The target is the beta subunit of prefoldin from an unclassified member of Candidatus Micrarchaeota; prefoldin is a chaperone that holds unfolded proteins. The binder is a 94-residue minibinder. Every structure and binding effect described here is a computed prediction, not a laboratory result.

Target sequence: MAHELSDETRKQLIEFQQNQQQLQMLAYQEQALKAQEMEVKKALEEISKGGEKFYRYAGSIIVPKSGGELDKELKQEKEELEVRIKLFGKQVEKLRKKGGELRESLEKALPRQGGDGAQISG

Starting binder: MNLRERLIGELKRAYIRLKEILEQLIEYHRNNNDSESAKRAAILLFQIFKEITREILKQLEDDDDDEEDEKEVLKLIFKLYLDLTEDIDDFINQ

Here is the predicted structure of the unmutated complex.
Amino acid sequence: MAHELSDETRKQLIEFQQNQQQLQMLAYQEQALKAQEMEVKKALEEISKGGEKFYRYAGSIIVPKSGGELDKELKQEKEELEVRIKLFGKQVEKLRKKGGELRESLEKALPRQGGDGAQISG
Amino acid sequence: MNLRERLIGELKRAYIRLKEILEQLIEYHRNNNDSESAKRAAILLFQIFKEITREILKQLEDDDDDEEDEKEVLKLIFKLYLDLTEDIDDFINQ
């Protein structure tokens, strides 16, 4: 029924918009985690160059750390970040697949050049 | 002016305003080296457009059984949303 196709298309458009908003939010969060991992990798590289005095933020203050202490802490943080990045990546991939399916269905139901097309400029 | 024409006008004006906001966010990012705040704000434009389209579709559902008018509004919503999405994606992924 043409009546029911319009209802299904409306539902799919709303679902597509929700999917794309969630995708952008999670993808942005995943990028933030990757940036944190890059900073941890940089710190590990600097520690590997040697030196006796290193410092680390503890909230709003800076505390001294030995290279050994810092290496251990940063390696643990890197492992945690890698797990979180993988989990966020799986969620992003799932949303991309669903978004692609919804977009395909909408493009078949709402072709850009069909009928009397709406005017954008007015 | 009939319902279809009024809702199309509202949708076009809302779209134009969201594009203006996006341009302001891009300029802010360029001028202030604060990419995180401007990019987060740009993501919220998806939510704003979604809420606008929900309201428009609610008015169509309440007032008119003309399926062809509804389809024309749905086509415009989809077209404008894809265009807005592309522009925001381009900004965020720079």

The site is mostly helical. One stretch of the target runs from A2 to Q31, and a second, from R103 to A109, leads into a loop at L110, P111 and R112. Greasy residues (L13, I14, F16, L106, L110) lie among glutamines (Q17, Q20, Q21, Q24) and charged residues (R10, R103, E107, R112). The binder meets this surface mainly with its helices 2 and 3. All edits are made in the binder, each set on the baseline, meaning the best design so far.

Step 1: positions 39, 49 and 78

Problem. Statement: K to P at position 39 and F to Q at 49, both in helix 2, with F to V at 78 in helix 3, would impair recognition of the target. True?

Solution. True; recognition is predicted to be far worse, and the baseline stays. Before the edits, K39 lies against the target's Y28, F49 only grazes Q17, and F78 sits among L13, F16, L106, E107 and L110. Afterwards the model finds no placement it trusts. Proline tends to disrupt a helix, which may contribute, but the three edits are not separated.

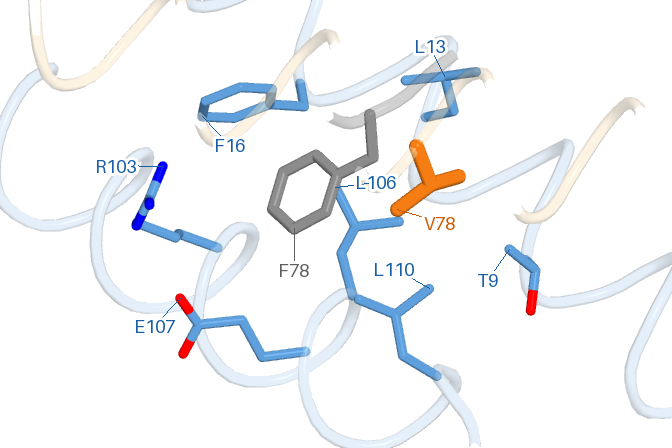
Binder edit F to V at position 78, old side chain gray and new one orange, with target residues including L13, F16, L106 and L110 in blue. These views use one predicted model apiece and draw its polar contacts as dashes; the text goes by what most predictions agree on, which may be fewer bonds.

Step 2: position 43

Problem. Is I to L at position 43, in helix 2, likely to make the binder stickier toward the target?

Solution. Yes, it is predicted to be stickier, and L43 joins the baseline. I43 touches only the target's Y28, while L43 reaches Q24, M25 and Y28. Leucine is just as greasy but differently branched, which probably lets it cover more of this patch. As the only edit, it earns the credit.

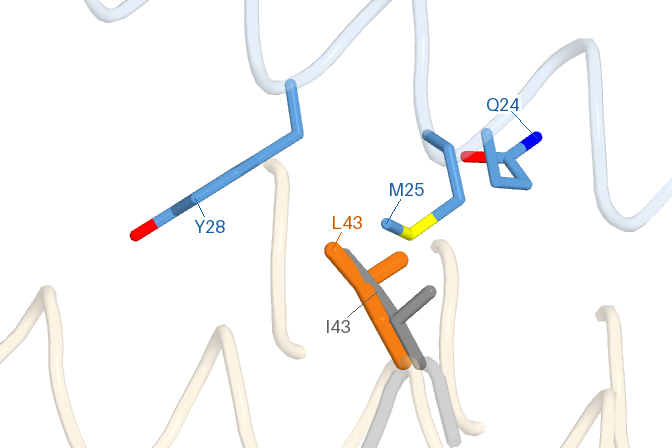
Binder edit I to L at position 43, with target residues Q24, M25 and Y28.

Step 3: position 67

Problem. Could you be kind and say whether, after E to D at position 67 in helix 3, the binder attaches to the target better than before?

Solution. No, it is predicted to attach far less well, so E67 stays. In the baseline E67 rests against the target's A2 and S6; with D67 the model no longer gives a dependable pose. The charge is unchanged and the side chain only slightly shorter, so the contacts do not explain so large a drop.

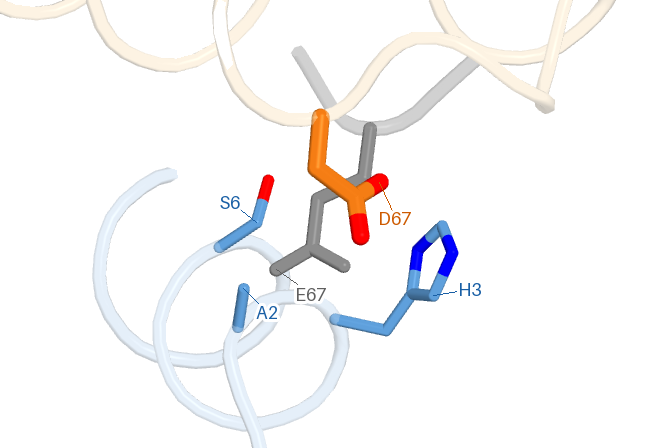
Binder edit E to D at position 67, with target residues A2, H3 and S6.

Step 4: positions 36, 75 and 89

Problem. Say whether E to D at position 36 in helix 2, together with K to R at 75 and D to S at 89 in helix 3, raises binding.

Solution. It does, by prediction, and all three edits enter the baseline. D36 hydrogen-bonds to the target's Y28, which E36 only brushed. K75 touched L110 alone; R75 also meets P111 and R112 and hydrogen-bonds to the backbone of L110 and P111, despite sitting near R112's like charge. S89 gives up a hydrogen bond to Q24. Arginine can form more hydrogen bonds than lysine, which may help, but the credit is shared.

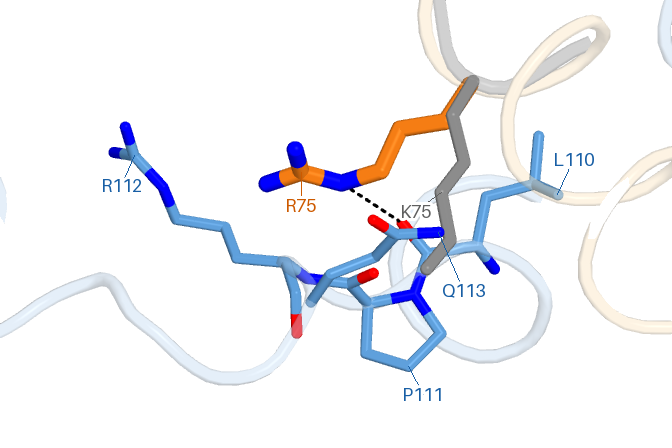
Binder edit K to R at position 75, with target residues L110, P111, R112 and Q113.

Step 5: positions 39, 68 and 70

Problem. Is the variant with K to E at position 39 in helix 2, and E to P at 68 and E to D at 70 in helix 3, going to bind the target worse?

Solution. Yes, worse by prediction, and the baseline stands. E70 hydrogen-bonds to the target's S6 and pairs with the charge of R10; D70 keeps neither. E39 only skims Y28, where K39 lay against it, and P68 loses a faint touch on Q113. Aspartate is shorter than glutamate and may fall short of S6 and R10, though any of the three edits could be to blame.

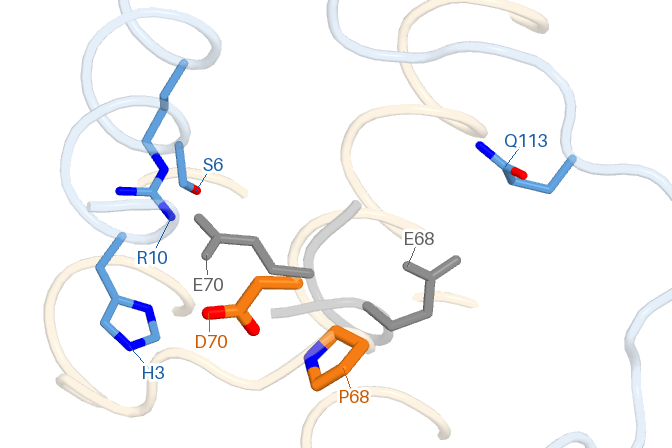
Binder edits E to P at position 68 and E to D at position 70, with target residues H3, S6, R10 and Q113.

Step 6: position 67 again

Problem. State whether E to D at position 67, now on the baseline with D36, R75 and S89, is favourable or unfavourable for binding.

Solution. Neither; it is predicted to be neutral, and E67 is kept. E67 scarcely meets the target's H3 here, while D67 rests on A2; elsewhere, F78 loses R103. The same edit looked far worse in step 3, so its effect depends on the surrounding design, and the contacts do not say why.

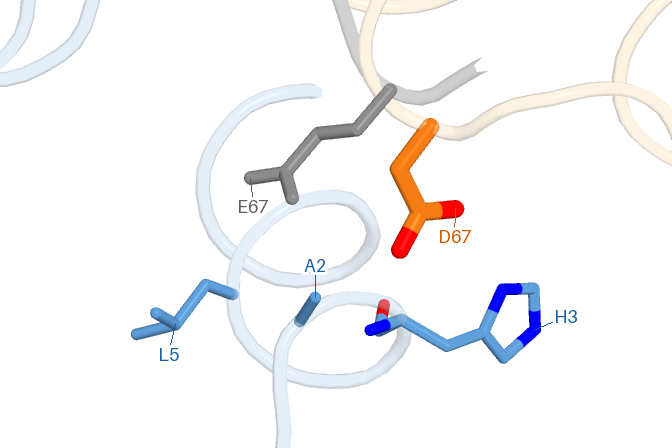
Binder edit E to D at position 67, with target residues A2, H3 and L5.

Step 7: positions 50, 53 and 78

Problem. Statement: K to Y at position 50 and T to R at 53, both in helix 2, with F to W at 78 in helix 3, would impair recognition of the target. True?

Solution. True, and the predicted loss is large; the baseline is unchanged. K50 and T53 both hydrogen-bond to target glutamines, Q21 and Q17 respectively, while F78 fills a greasy area around L13, F16, L106 and L110. The edited design gets no reliable pose. Tryptophan is bulkier than phenylalanine and may not fit that space, but the edits cannot be told apart.

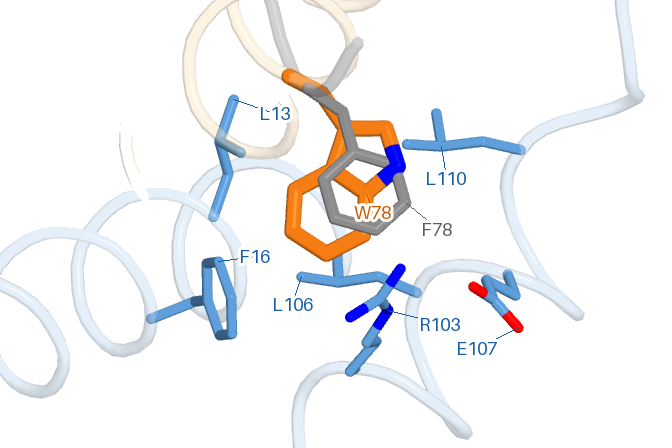
Binder edit F to W at position 78, with target residues including L13, F16, R103 and L110.

Step 8: position 70

Problem. Is E to Q at position 70, in helix 3, likely to make the binder stickier toward the target?

Solution. No, stickiness is predicted to be about unchanged, and E70 stays. Q70 keeps the hydrogen bond to the target's S6 but, having no charge, loses the salt bridge with R10. That pairing probably adds little to binding here.

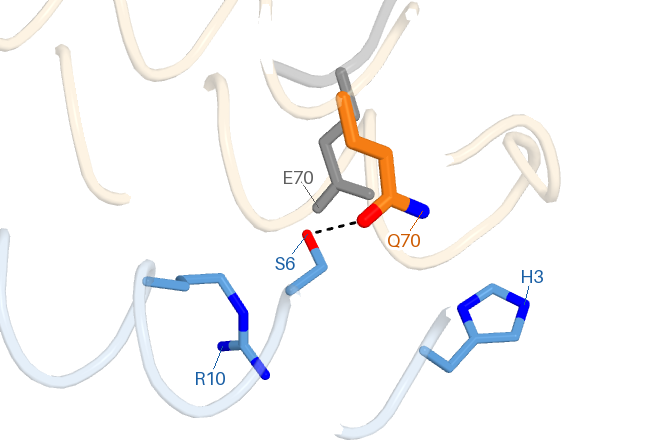
Binder edit E to Q at position 70, with target residues H3, S6 and R10.

Step 9: positions 75, 78 and 92

Problem. Could you be kind and say whether the binder attaches to the target better after R to I at position 75, F to Y at 78 and I to M at 92, all in helix 3?

Solution. No, about as before by prediction, so the baseline holds. I75 keeps L110 but drops P111, R112 and the backbone hydrogen bonds. Y78 stays among L13, F16, L106 and L110 and adds a hydrogen bond to E107, while M92 still touches Y28. Tyrosine keeps phenylalanine's aromatic ring, which likely explains why position 78 accepts it.

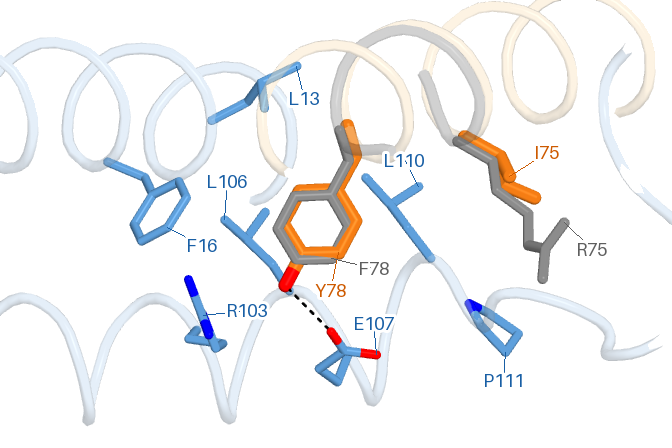
Binder edits R to I at position 75 and F to Y at position 78, with target residues including F16, E107, L110 and P111.

Step 10: positions 57, 74 and 75

Problem. Say whether L to F at position 57 in helix 2, with L to N at 74 and R to I at 75 in helix 3, raises binding.

Solution. It doesn't; binding is predicted to fall sharply, and the baseline remains. L57 covers the target's R10 and I14, and L74 covers T9, R10 and L110; the edited design has no pose to rely on. I75 was tolerated in step 9, so suspicion shifts to the other two edits. Polar asparagine probably suits greasy L110 poorly.

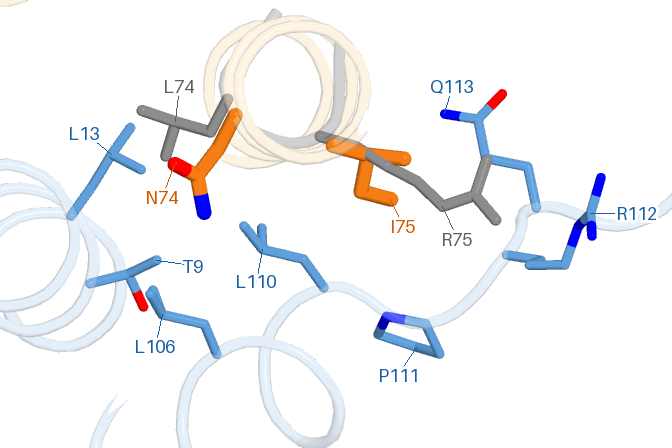
Binder edits L to N at position 74 and R to I at position 75, laid onto the earlier design's pose, with target residues including T9, L110 and R112.

Step 11: positions 65, 74 and 75

Problem. Is the variant with D to H at position 65 in a loop, and L to Y at 74 and R to W at 75 in helix 3, going to bind the target worse?

Solution. Yes, worse by prediction; the baseline stays. Yet Y74 gains contact with the target's S6, including a hydrogen bond, and W75 still meets L110 and R112. H65, like D65, has no steady contact. Elsewhere, E70 loses its salt bridge with R10 and T53 its packing on Q17. These contacts do not clearly account for the result.

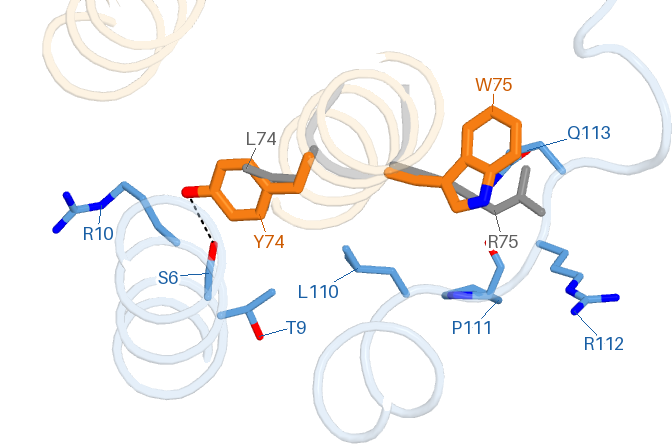
Binder edits L to Y at position 74 and R to W at position 75, with target residues including S6, R10, L110 and R112.

Step 12: positions 39, 43 and 68

Problem. State whether K to M at position 39 and L to T at 43 in helix 2, with E to L at 68 in helix 3, is favourable or unfavourable for binding.

Solution. Unfavourable, and strongly so by prediction; the baseline is kept. T43 gives up Q24, M25 and Y28 on the target and only grazes Q21. M39 still touches Y28, and L68 has no steady contact. Threonine is smaller and more polar than leucine, so it probably covers this patch poorly, though the edits came together.

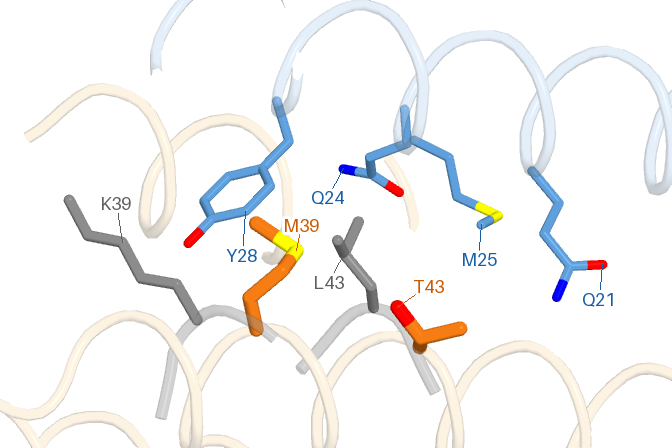
Binder edits K to M at position 39 and L to T at position 43, with target residues Q21, Q24, M25 and Y28.

Step 13: positions 39, 49 and 57

Problem. Statement: K to R at position 39, F to Y at 49 and L to Q at 57, all in helix 2, would impair recognition of the target. True?

Solution. True; recognition is predicted to be worse, and the baseline stands. R39 still rests on the target's Y28, and Y49 skims Q17 just as F49 did. Q57 only lightly touches R10, L13 and I14, where L57 packed firmly on R10 and I14. Polar glutamine is likely a weaker partner for greasy I14, though the blame is not isolated.

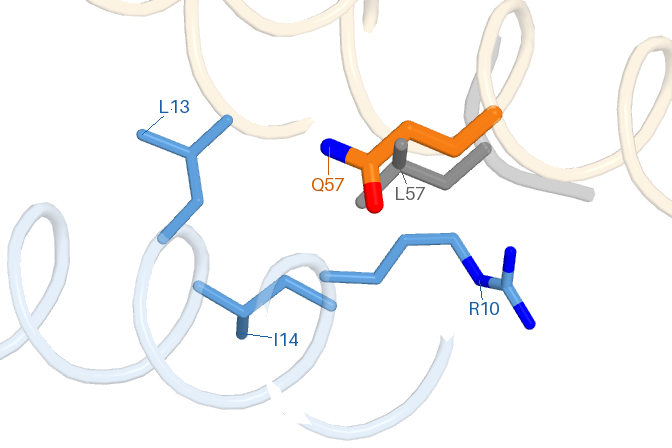
Binder edit L to Q at position 57, with target residues R10, L13 and I14.

Step 14: positions 46, 79 and 85

Problem. Is F to L at position 46 in helix 2, with K to D at 79 and T to D at 85 in helix 3, likely to make the binder stickier toward the target?

Solution. Yes, stickier by prediction, and all three edits join the baseline. L46 keeps the target's Q24 but lets go of Q21. K79 had no steady contact; D79 forms a salt bridge with R112. D85 hydrogen-bonds to Q20 and Q24, which T85 barely met. A negative charge facing R112 probably helps, but the gain belongs to the set.

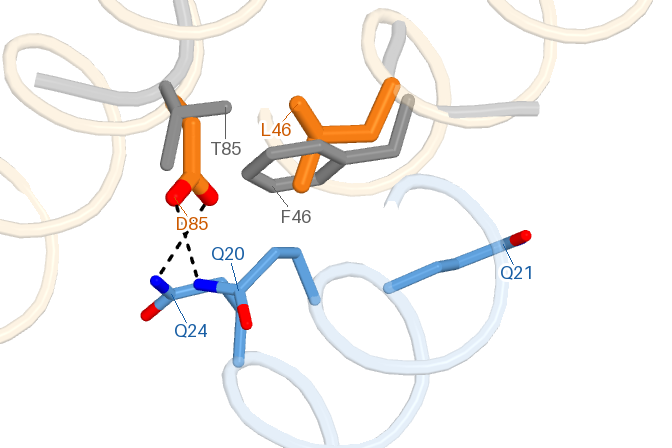
Binder edits F to L at position 46 and T to D at position 85, with target residues Q20, Q21 and Q24.

Step 15: positions 67, 72 and 82

Problem. Could you be kind and say whether the binder attaches to the target better after E to D at position 67, E to I at 72 and L to I at 82, all in helix 3?

Solution. No, about as before by prediction, so none is adopted. I82 keeps L82's contacts with the target's F16 and R103, as expected from two greasy side chains of equal size. D67 touches A2 and H3 lightly, and I72 gains Q113.

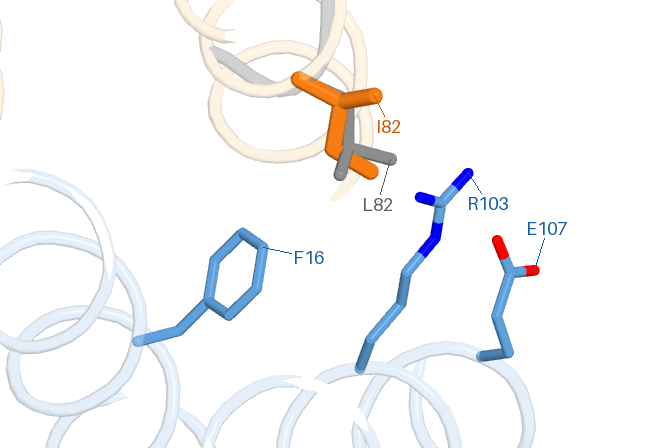
Binder edit L to I at position 82, with target residues F16, R103 and E107.

Step 16: positions 40, 78 and 86

Problem. Say whether R to E at position 40 in helix 2, with F to Y at 78 and E to S at 86 in helix 3, raises binding.

Solution. It doesn't; predicted binding is flat, and the baseline stays. Y78 holds F78's place and adds hydrogen bonds to the target's R103 and E107. E40 lies against Y28, and position 86 has no steady contact either way. The retained aromatic ring again fits a neutral result, while the extra hydrogen bonds bring no visible gain.

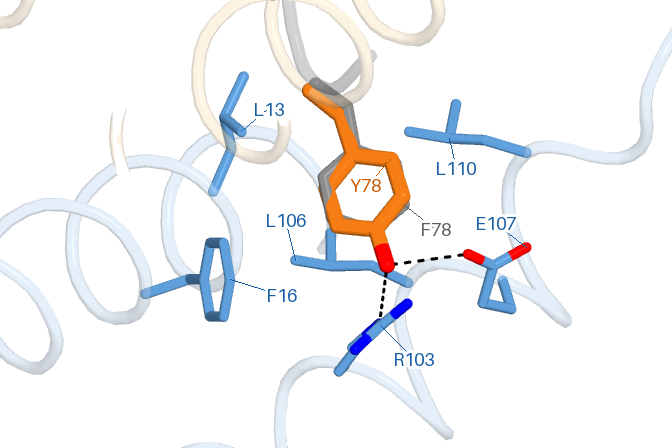
Binder edit F to Y at position 78, with target residues including F16, R103, L106 and E107.

Step 17: positions 57, 81 and 85

Problem. Is the variant with L to Y at position 57 in helix 2, and Y to Q at 81 and D to T at 85 in helix 3, going to bind the target worse?

Solution. No, about equally by prediction, and the baseline is unchanged. Y57 adds L13 and Q17 to the target contacts of L57. Q81 keeps F16 and Q17 but loses Q20, and T85 drops both hydrogen bonds, to Q20 and Q24. Gains at 57 may offset losses at 81 and 85, but the set cannot show this.

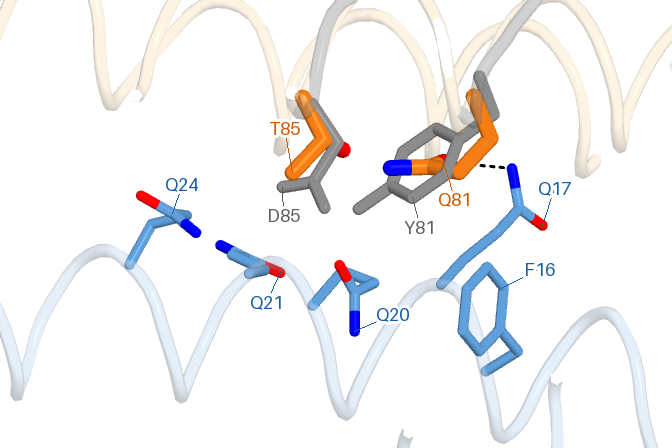
Binder edits Y to Q at position 81 and D to T at position 85, with target residues F16, Q17, Q20, Q21 and Q24.

The best design

The best design is the baseline set in step 14. It carries D36, L43, L46, R75, D79, D85 and S89, and is predicted to bind far better than the start.

Final binder: MNLRERLIGELKRAYIRLKEILEQLIEYHRNNNDSDSAKRAALLLLQIFKEITREILKQLEDDDDDEEDEKEVLRLIFDLYLDLDEDISDFINQ

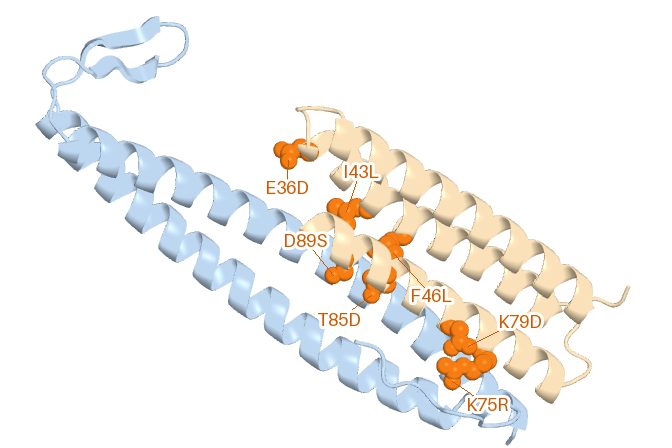
The whole final complex, target pale blue and binder pale orange, with side chains that differ from the start as orange spheres.

What this target wants from a binder

The predictions favor a greasy core on helix 3. Position 78 should hold phenylalanine or tyrosine, among the target's L13, F16, L106 and E107; sets with valine or tryptophan there fare far worse. Leucine at 74 suits R10 and L110, and leucine or isoleucine at 82 suits F16 and R103.

On helix 2, leucine at 43 is the clearest lesson, since it was tested alone against isoleucine. Position 57 favors leucine, with tyrosine tolerated in one set; glutamine and phenylalanine appear only in losing sets.

Around the core, polar side chains suit the glutamines and charges: K50 and T53 for Q17 and Q21, D85 for Q20 and Q24, D79 for R112, and D36 for Y28. At 70, glutamate or glutamine serves, while aspartate appears only in a losing set. R75 belongs to an improving set, but isoleucine is tolerated there once.

What to avoid, with doubt where edits came together, is proline in the contacting helices, small or polar replacements at 43 and 74, and any change of size at 78 that gives up the phenyl-like ring.